Interviewer: One tyrosine stands out on our target, an RES domain-containing protein from Oceanithermus, because side chains of an 86-residue minibinder crowd around it.

The target sequence: MARRLLWRITRKDRVQGAFTGKGAAKYGGRWNEKGTPVVYTAESLAGAMVELLAYYKDVRTLETRVYFRMDVDEELILGLDPNALPDDWRAFPYPPSAQKIGTLWHREAPSVGLRVPSVLIPETYNVLLNPEHPEFHRVTIDGPYPLAVDGRLADLVEAAYGRGGKG

The starting binder: MIELRLADPESLRKLRAFVRDGAEPNADEIELEGVRFELLDVIPDERLKRASVVLLDLDDPDDDDDVVVQYAIDDAEYDRYDARYR

Structure prediction before any mutation:
């Protein structure tokens, strides 16, 4: 049976809620409306790090983080049909068209996971998990583990964002 | 990380004033739309003419997602934010 590894980075002081989907439910995310609990994961740890660093612009934020590794049977994951992808799915603020996709998927509960493209690097993927799905218990969760950061990554991020004080 | 759109225009004005007045990351708090937040970072972007204000929801300790509010800034705001938060 084919297995897939998924990754989620969360704050060290917030590990108890890492798989409840409460934050996504409270505020809404790109792929869910307010009221719908969804856990966002990435198909690689590097992908999860990129998702986080797109906002912080400072690699030191990773020092406050831990990661989890999930092992999931591929049969529990559906892929989003590329033809169903709304033209504006990458927009900000999050478009209702994309949010409704995850909300409907969560409500109908056809799978534990839904594989969706990353807005940052569309040829890579994230996987939404439905923490209320009857089969969610079949997701193996390992962690938390400390998130190690190589100094070369810090140098690259600083070079890319010009934190040398020009302004 | 969750991108938050503030529903109340007064809340956005309150947040902009909080940042303009020199709010200190990892120390100062603000209440927006009934939720208490700790300020984590202010990240101005000269190319996009926007600021990202990163917040932590203090009212829900089980919530593991940071929240970001983005808003447009002019050149003068960029210069002030860059000087203060870099």
């Amino acid at each position: 049976m084919a297995r897939r590894l998924l990754w989620r980075i969360t704050r060290k002081d917030r590990v108890q809620g890492a798989f409840t989907g409460k934050g996504a439910a409270k505020y809404g995310g790109r792929w869910n409306e307010k009221g719908t609990p969804v856990v966002y994961t990435a198909e690689s740890l590097a992908g999860a790090m990129v998702e986080l660093l797109a906002y912080y612009k400072d690699v030191r934020t990773l020092e406050t983080r831990v990661y989890f590794r999930m092992d999931v049977d591929e049969e529990l994951i559906l892929g989003l049909d590329p033809n169903a992808l709304p033209d504006d799915w990458r927009a900000f603020p999050y478009p209702p068209s994309a949010q409704k996709i995850g909300t409907l998927w969560h409500r109908e509960a056809p799978s534990v996971g839904l594989r969706v493209p990353s807005v940052l690097i569309p040829e890579t993927y994230n996987v939404l998990l439905n923490p209320e799905h009857p089969e969610f218990h079949r997701v193996t969760i390992d962690g938390p583990y400390p998130l190690a950061v190589d100094g070369r990554l810090a140098d690259l991020v600083e070079a890319a964002y010009g934190r040398g004080g020009k302004g | 990380m969750i991108e938050l759109r503030l529903a109340d225009p007064e809340s956005l004005r309150k947040l902009r004033a909080f940042v303009r007045d020199g709010a200190e990351p990892n120390a100062d708090e603000i209440e927006l739309e009934g939720v208490r937040f700790e300020l984590l970072d202010v990240i101005p972007d000269e190319r996009l003419k926007r600021a990202s204000v990163v917040l932590l929801d203090l009212d829900d300790p089980d919530d593991d997602d940071d929240v970001v509010v983005q808003y447009a800034i002019d050149d003068a705001e960029y210069d002030r934010y860059d000087a203060r938060y870099r």

What does the site look like?

Designer: That tyrosine is Y27, on a target helix. The target also presents an aromatic patch, Y55, Y56, F92 and Y94, and basic residues including R8, R11, R14 and R65. Every complex here is a model, and every outcome is predicted from those models, not measured.

Interviewer: Take the binder mutation D82A, in helix 2, where the aspartate has no lasting target contact.

Designer: Predicted binding is about level, so the starting design remains the reference, our best so far. Alanine makes no steady contact either.

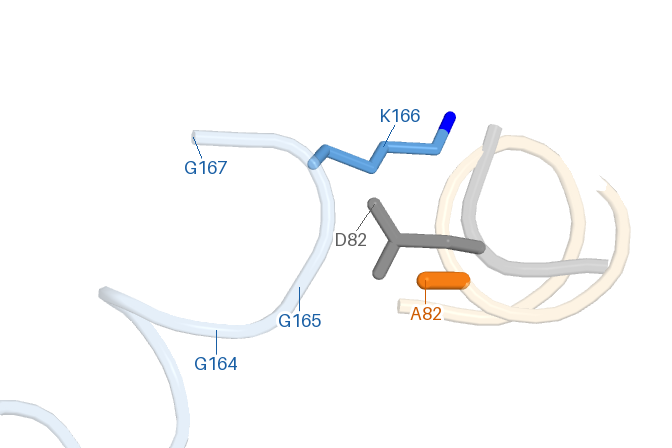
D82A, with the old side chain gray, the new one orange, and target G164, G165, K166 and G167 blue. The close-ups each come from a single predicted structure, whose polar contacts are dashed; the discussion ignores those that don't recur across predictions.

Interviewer: What about D66N? This loop aspartate forms salt bridges with target R11 and R65, and both touches and hydrogen-bonds to target Y56.

Designer: The modelled interaction gets weaker. The mutant cannot be placed reliably, so its contacts are unknown. Asparagine keeps the shape without the charge, suggesting that the arginines need an acidic partner.

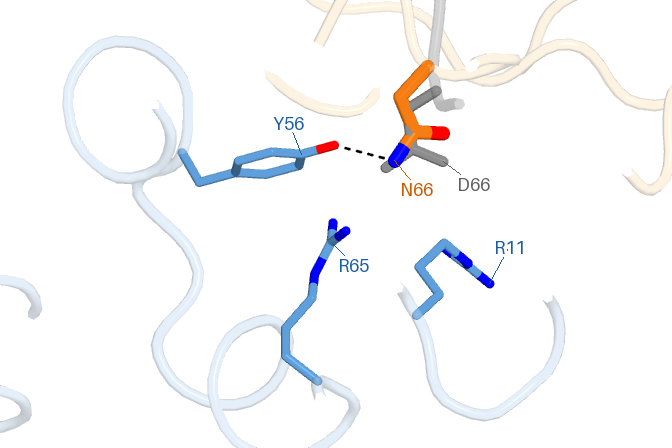
D66N beside target R11, Y56 and R65.

Interviewer: Binder L56, in strand 3, rests against target R11 and R14. How does L56E fare?

Designer: It is expected to reduce affinity, and no dependable pose emerges. An acid near arginines looks attractive, but leucine may be fitting against the hydrocarbon stretches of their side chains.

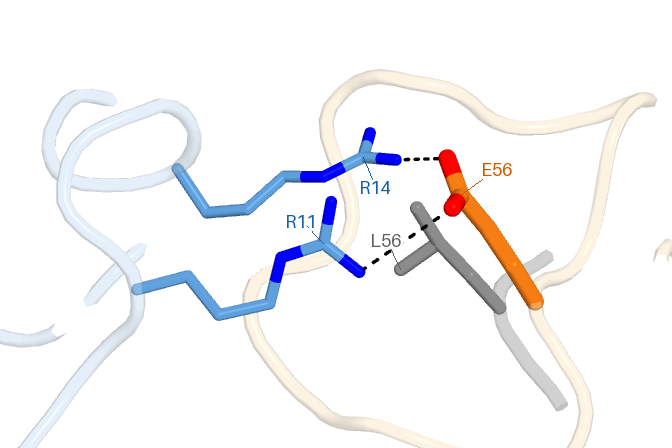
L56E with target R11 and R14.

Interviewer: And two loop mutations together, E3D and D62E? Binder E3 touches target F92 and Y94, hydrogen-bonding to the latter through its backbone, while D62 pairs with target K22.

Designer: This mutant scores below the reference. E62 keeps the salt bridge. D3 still touches both rings and adds a hydrogen bond to target Y55, but loses the backbone bond. That loss may matter, though neither mutation is tested alone.

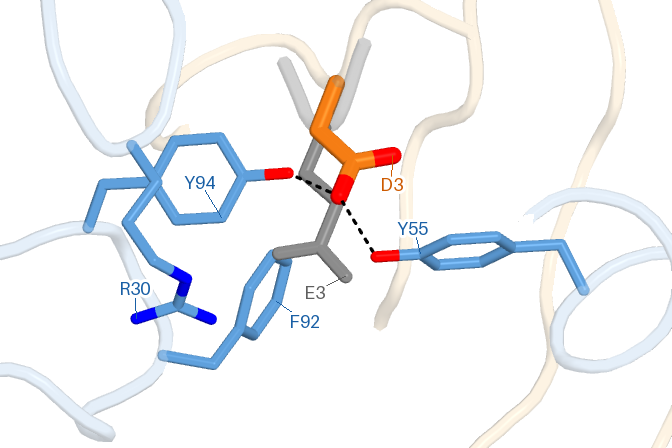
E3D among target R30, Y55, F92 and Y94.

Interviewer: Back at the leucine against target R11 and R14, what does L56F do?

Designer: Predicted binding weakens, with no trustworthy pose. Since both an acid and an aromatic ring fall short, the position probably depends on leucine's size and shape as well as its nonpolar character.

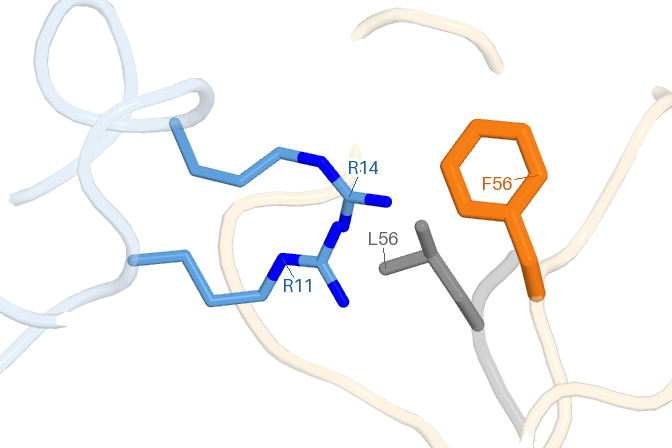
L56F with target R11 and R14.

Interviewer: P61W replaces a loop proline that only grazes target R14. What follows?

Designer: The mutant scores below the reference, and its placement is uncertain. Proline may hold the loop in shape, or tryptophan may be too bulky.

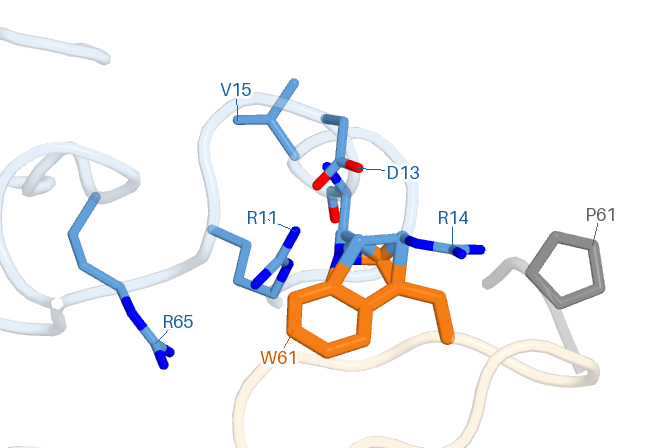
P61W near target R11, D13, R14, V15 and R65.

Interviewer: What about D82N, at the helix 2 aspartate without a steady partner?

Designer: Expected affinity is essentially unchanged, and the reference stays. A few polar contacts shift elsewhere, but asparagine, like alanine, does not engage the target. This position seems tolerant.

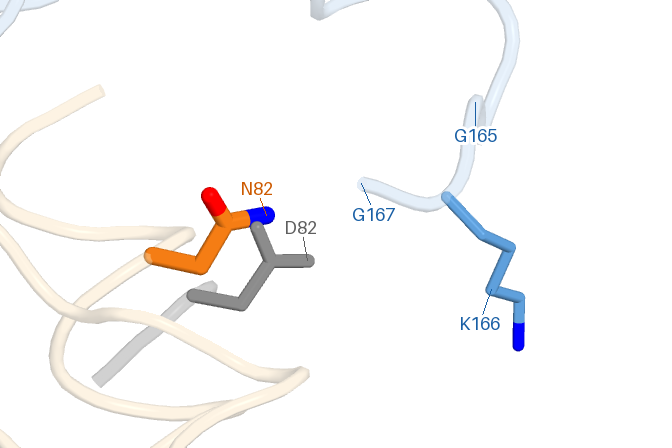
D82N with target G165, K166 and G167.

Interviewer: Binder L4, in the opening loop, leans on target Y27. What happens with L4Y?

Designer: The modelled interaction gets stronger, and this mutant becomes the reference. Y4 also lies against target Y27, and neighbouring binder R5 gains a hydrogen bond to the backbone of target Y94. Contact between two aromatic rings plausibly gives a better fit.

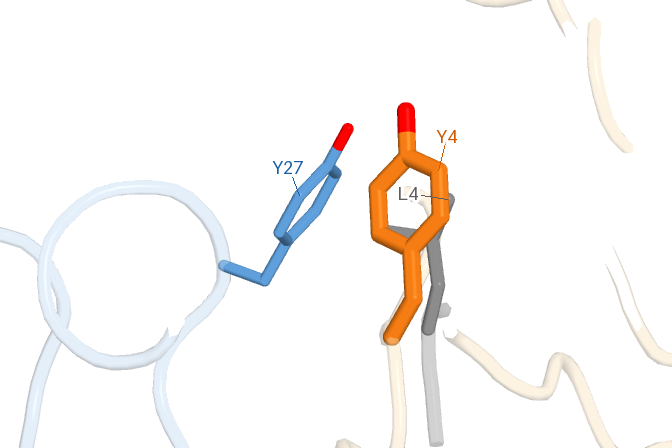
L4Y beside target Y27.

Interviewer: D41S changes a strand 2 aspartate that just brushes target Y56 and K57. How does it compare?

Designer: It is expected to enhance affinity greatly, and joins L4Y in the reference. Serine hydrogen-bonds to the backbone of target Y55 and sits against target Y56, while binder S52 and V54 now reach Y55 too. A small, neutral side chain probably lets the sheet settle closer to these tyrosines.

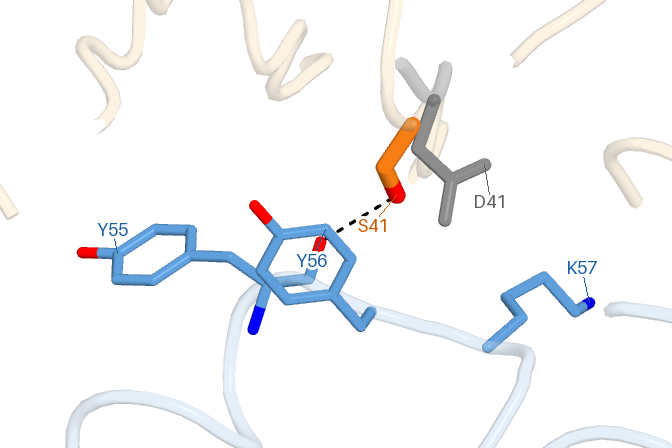
D41S with target Y55, Y56 and K57.

Interviewer: And R84H, in helix 2, where the arginine hardly reaches target K57?

Designer: It scores below the new reference. Histidine has no stable target contact, but so little is lost that the contacts don't explain the drop.

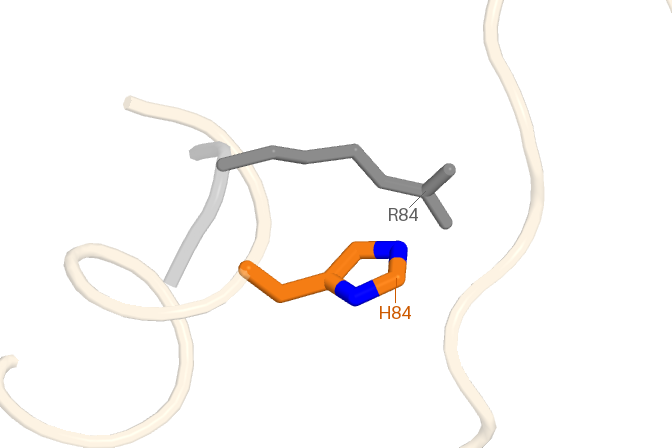
R84H, with the old binder laid onto the new pose and no target residue close enough to draw.

Interviewer: R47Q alters a loop arginine with no persistent target contact. Does it matter?

Designer: The modelled interaction gets weaker. Glutamine finds no steady partner either, and the backbone of binder D60 even gains a hydrogen bond to target R14, so the cause is unclear.

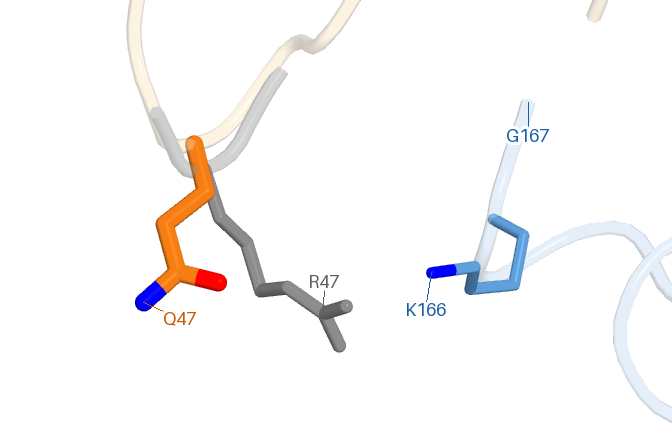
R47Q with target K166 and G167.

Interviewer: What does Y4K do, where the binder's tyrosine meets target Y27?

Designer: It is expected to reduce affinity, so tyrosine stays. Lysine still touches Y27, but a flexible, charged chain presumably matches that flat surface less well. Tyrosine outranks both leucine and lysine here, consistent with a preference for a ring.

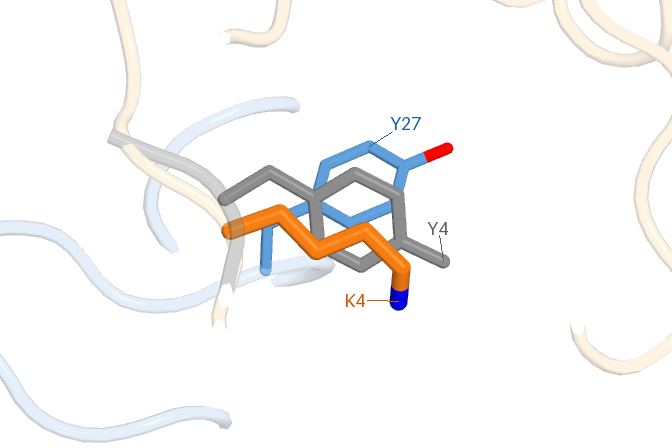
Y4K beside target Y27.

Interviewer: Consider S41A with R50Y. The serine bonds to the backbone of target Y55 and touches target Y56, while R50, in strand 3, lies against target F92.

Designer: The pair scores far below the reference. Alanine still touches Y56 but lacks the hydroxyl for that bond, and Y50 only skims F92. Binder S52 and V54 lose target Y55, and binder E3 loses a salt bridge to target R30. This fits an anchoring role for serine, although R50Y may share the blame.

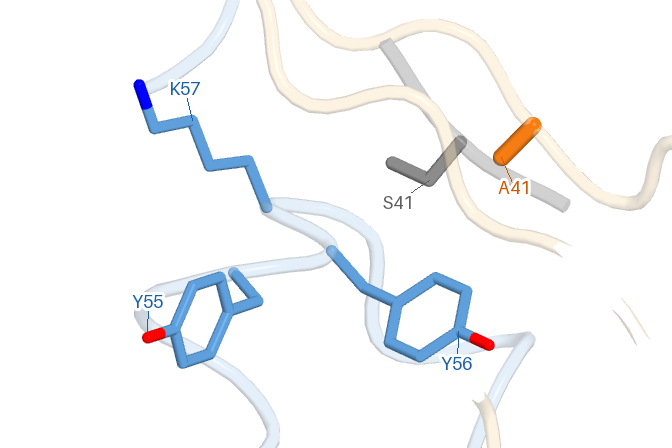
S41A with target Y55, Y56 and K57.

Interviewer: What about D63V with D64A, in the binder's acidic loop? D63 hydrogen-bonds to the backbone of target G23 and, through its own backbone, to target R14. D64 forms a salt bridge with target R8 and touches target T10, R14, G17 and A18.

Designer: The modelled interaction gets stronger, and both mutations enter the reference. Valine keeps the backbone bond and nestles against target G23 and Y27. Alanine retains only T10 and G17, giving up the salt bridge, while binder D62 regains its pairing with target K22. Added nonpolar contact around Y27 may outweigh the losses, but neither mutation can be credited alone.

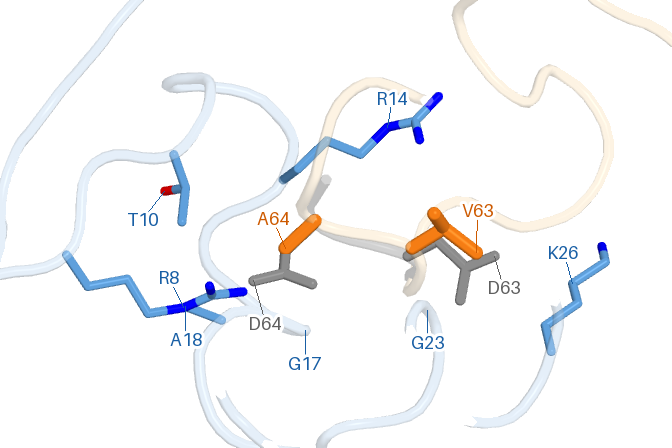
D63V and D64A among target R8, T10, R14, G17, A18, G23 and K26.

Interviewer: And V54I with A64G? V54, in strand 3, contacts target Y55 and Y56, and A64 contacts target T10 and G17.

Designer: Together they are expected to reduce affinity. Isoleucine keeps only Y56, and glycine makes just glancing contact. Binder S41 loses its hydrogen bond, and binder L40 and S52 come away from the tyrosines. The larger isoleucine may push the sheet back, or glycine may loosen the loop; the effects can't be separated.

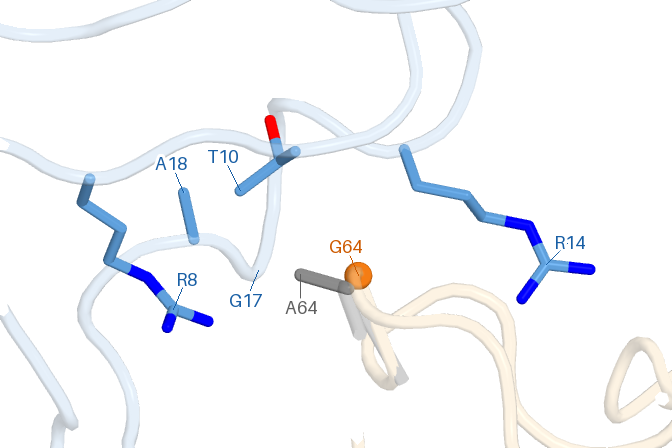
A64G near target R8, T10, R14, G17 and A18.

Interviewer: Which design ranks highest overall?

Designer: The one carrying L4Y, D41S, D63V and D64A. It scores far above the start, and its interface is predicted with confidence.

Its sequence: MIEYRLADPESLRKLRAFVRDGAEPNADEIELEGVRFELLSVIPDERLKRASVVLLDLDDPDVADDVVVQYAIDDAEYDRYDARYR

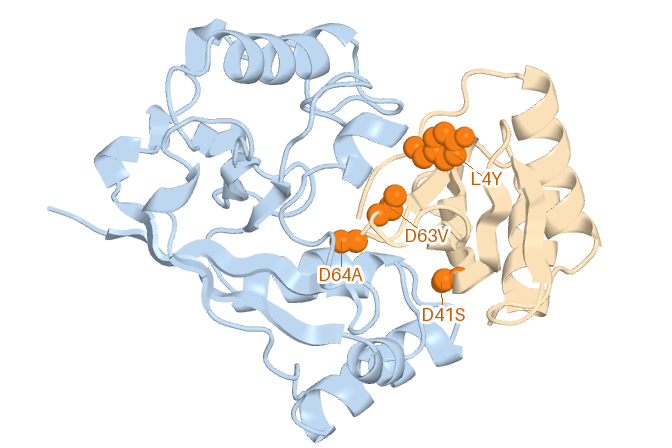
The whole final complex, target pale blue and binder pale orange, with side chains that differ from the start as orange spheres.

Interviewer: So what does this target want from a binder?

Designer: The predictions favor close packing around its tyrosines. For target Y27, that means an aromatic ring at binder position 4, alongside nonpolar I2, F37 and V67. For target Y55 and Y56, it means a small hydrogen-bonding side chain at binder position 41, with compact S52 and V54 nearby. Facing the target's basic residues, they favor leucine at binder position 56 and an acid at 66, yet prefer valine and alanine, as a pair, to the acids at 63 and 64.

Binder position 82 tolerates change, while P61, R47 and R84 are best kept despite little direct contact. The predictions argue against removing the charge at binder position 66, placing an acid at 41 or 56, putting a bulky ring at 56 or 61, or using lysine at 4.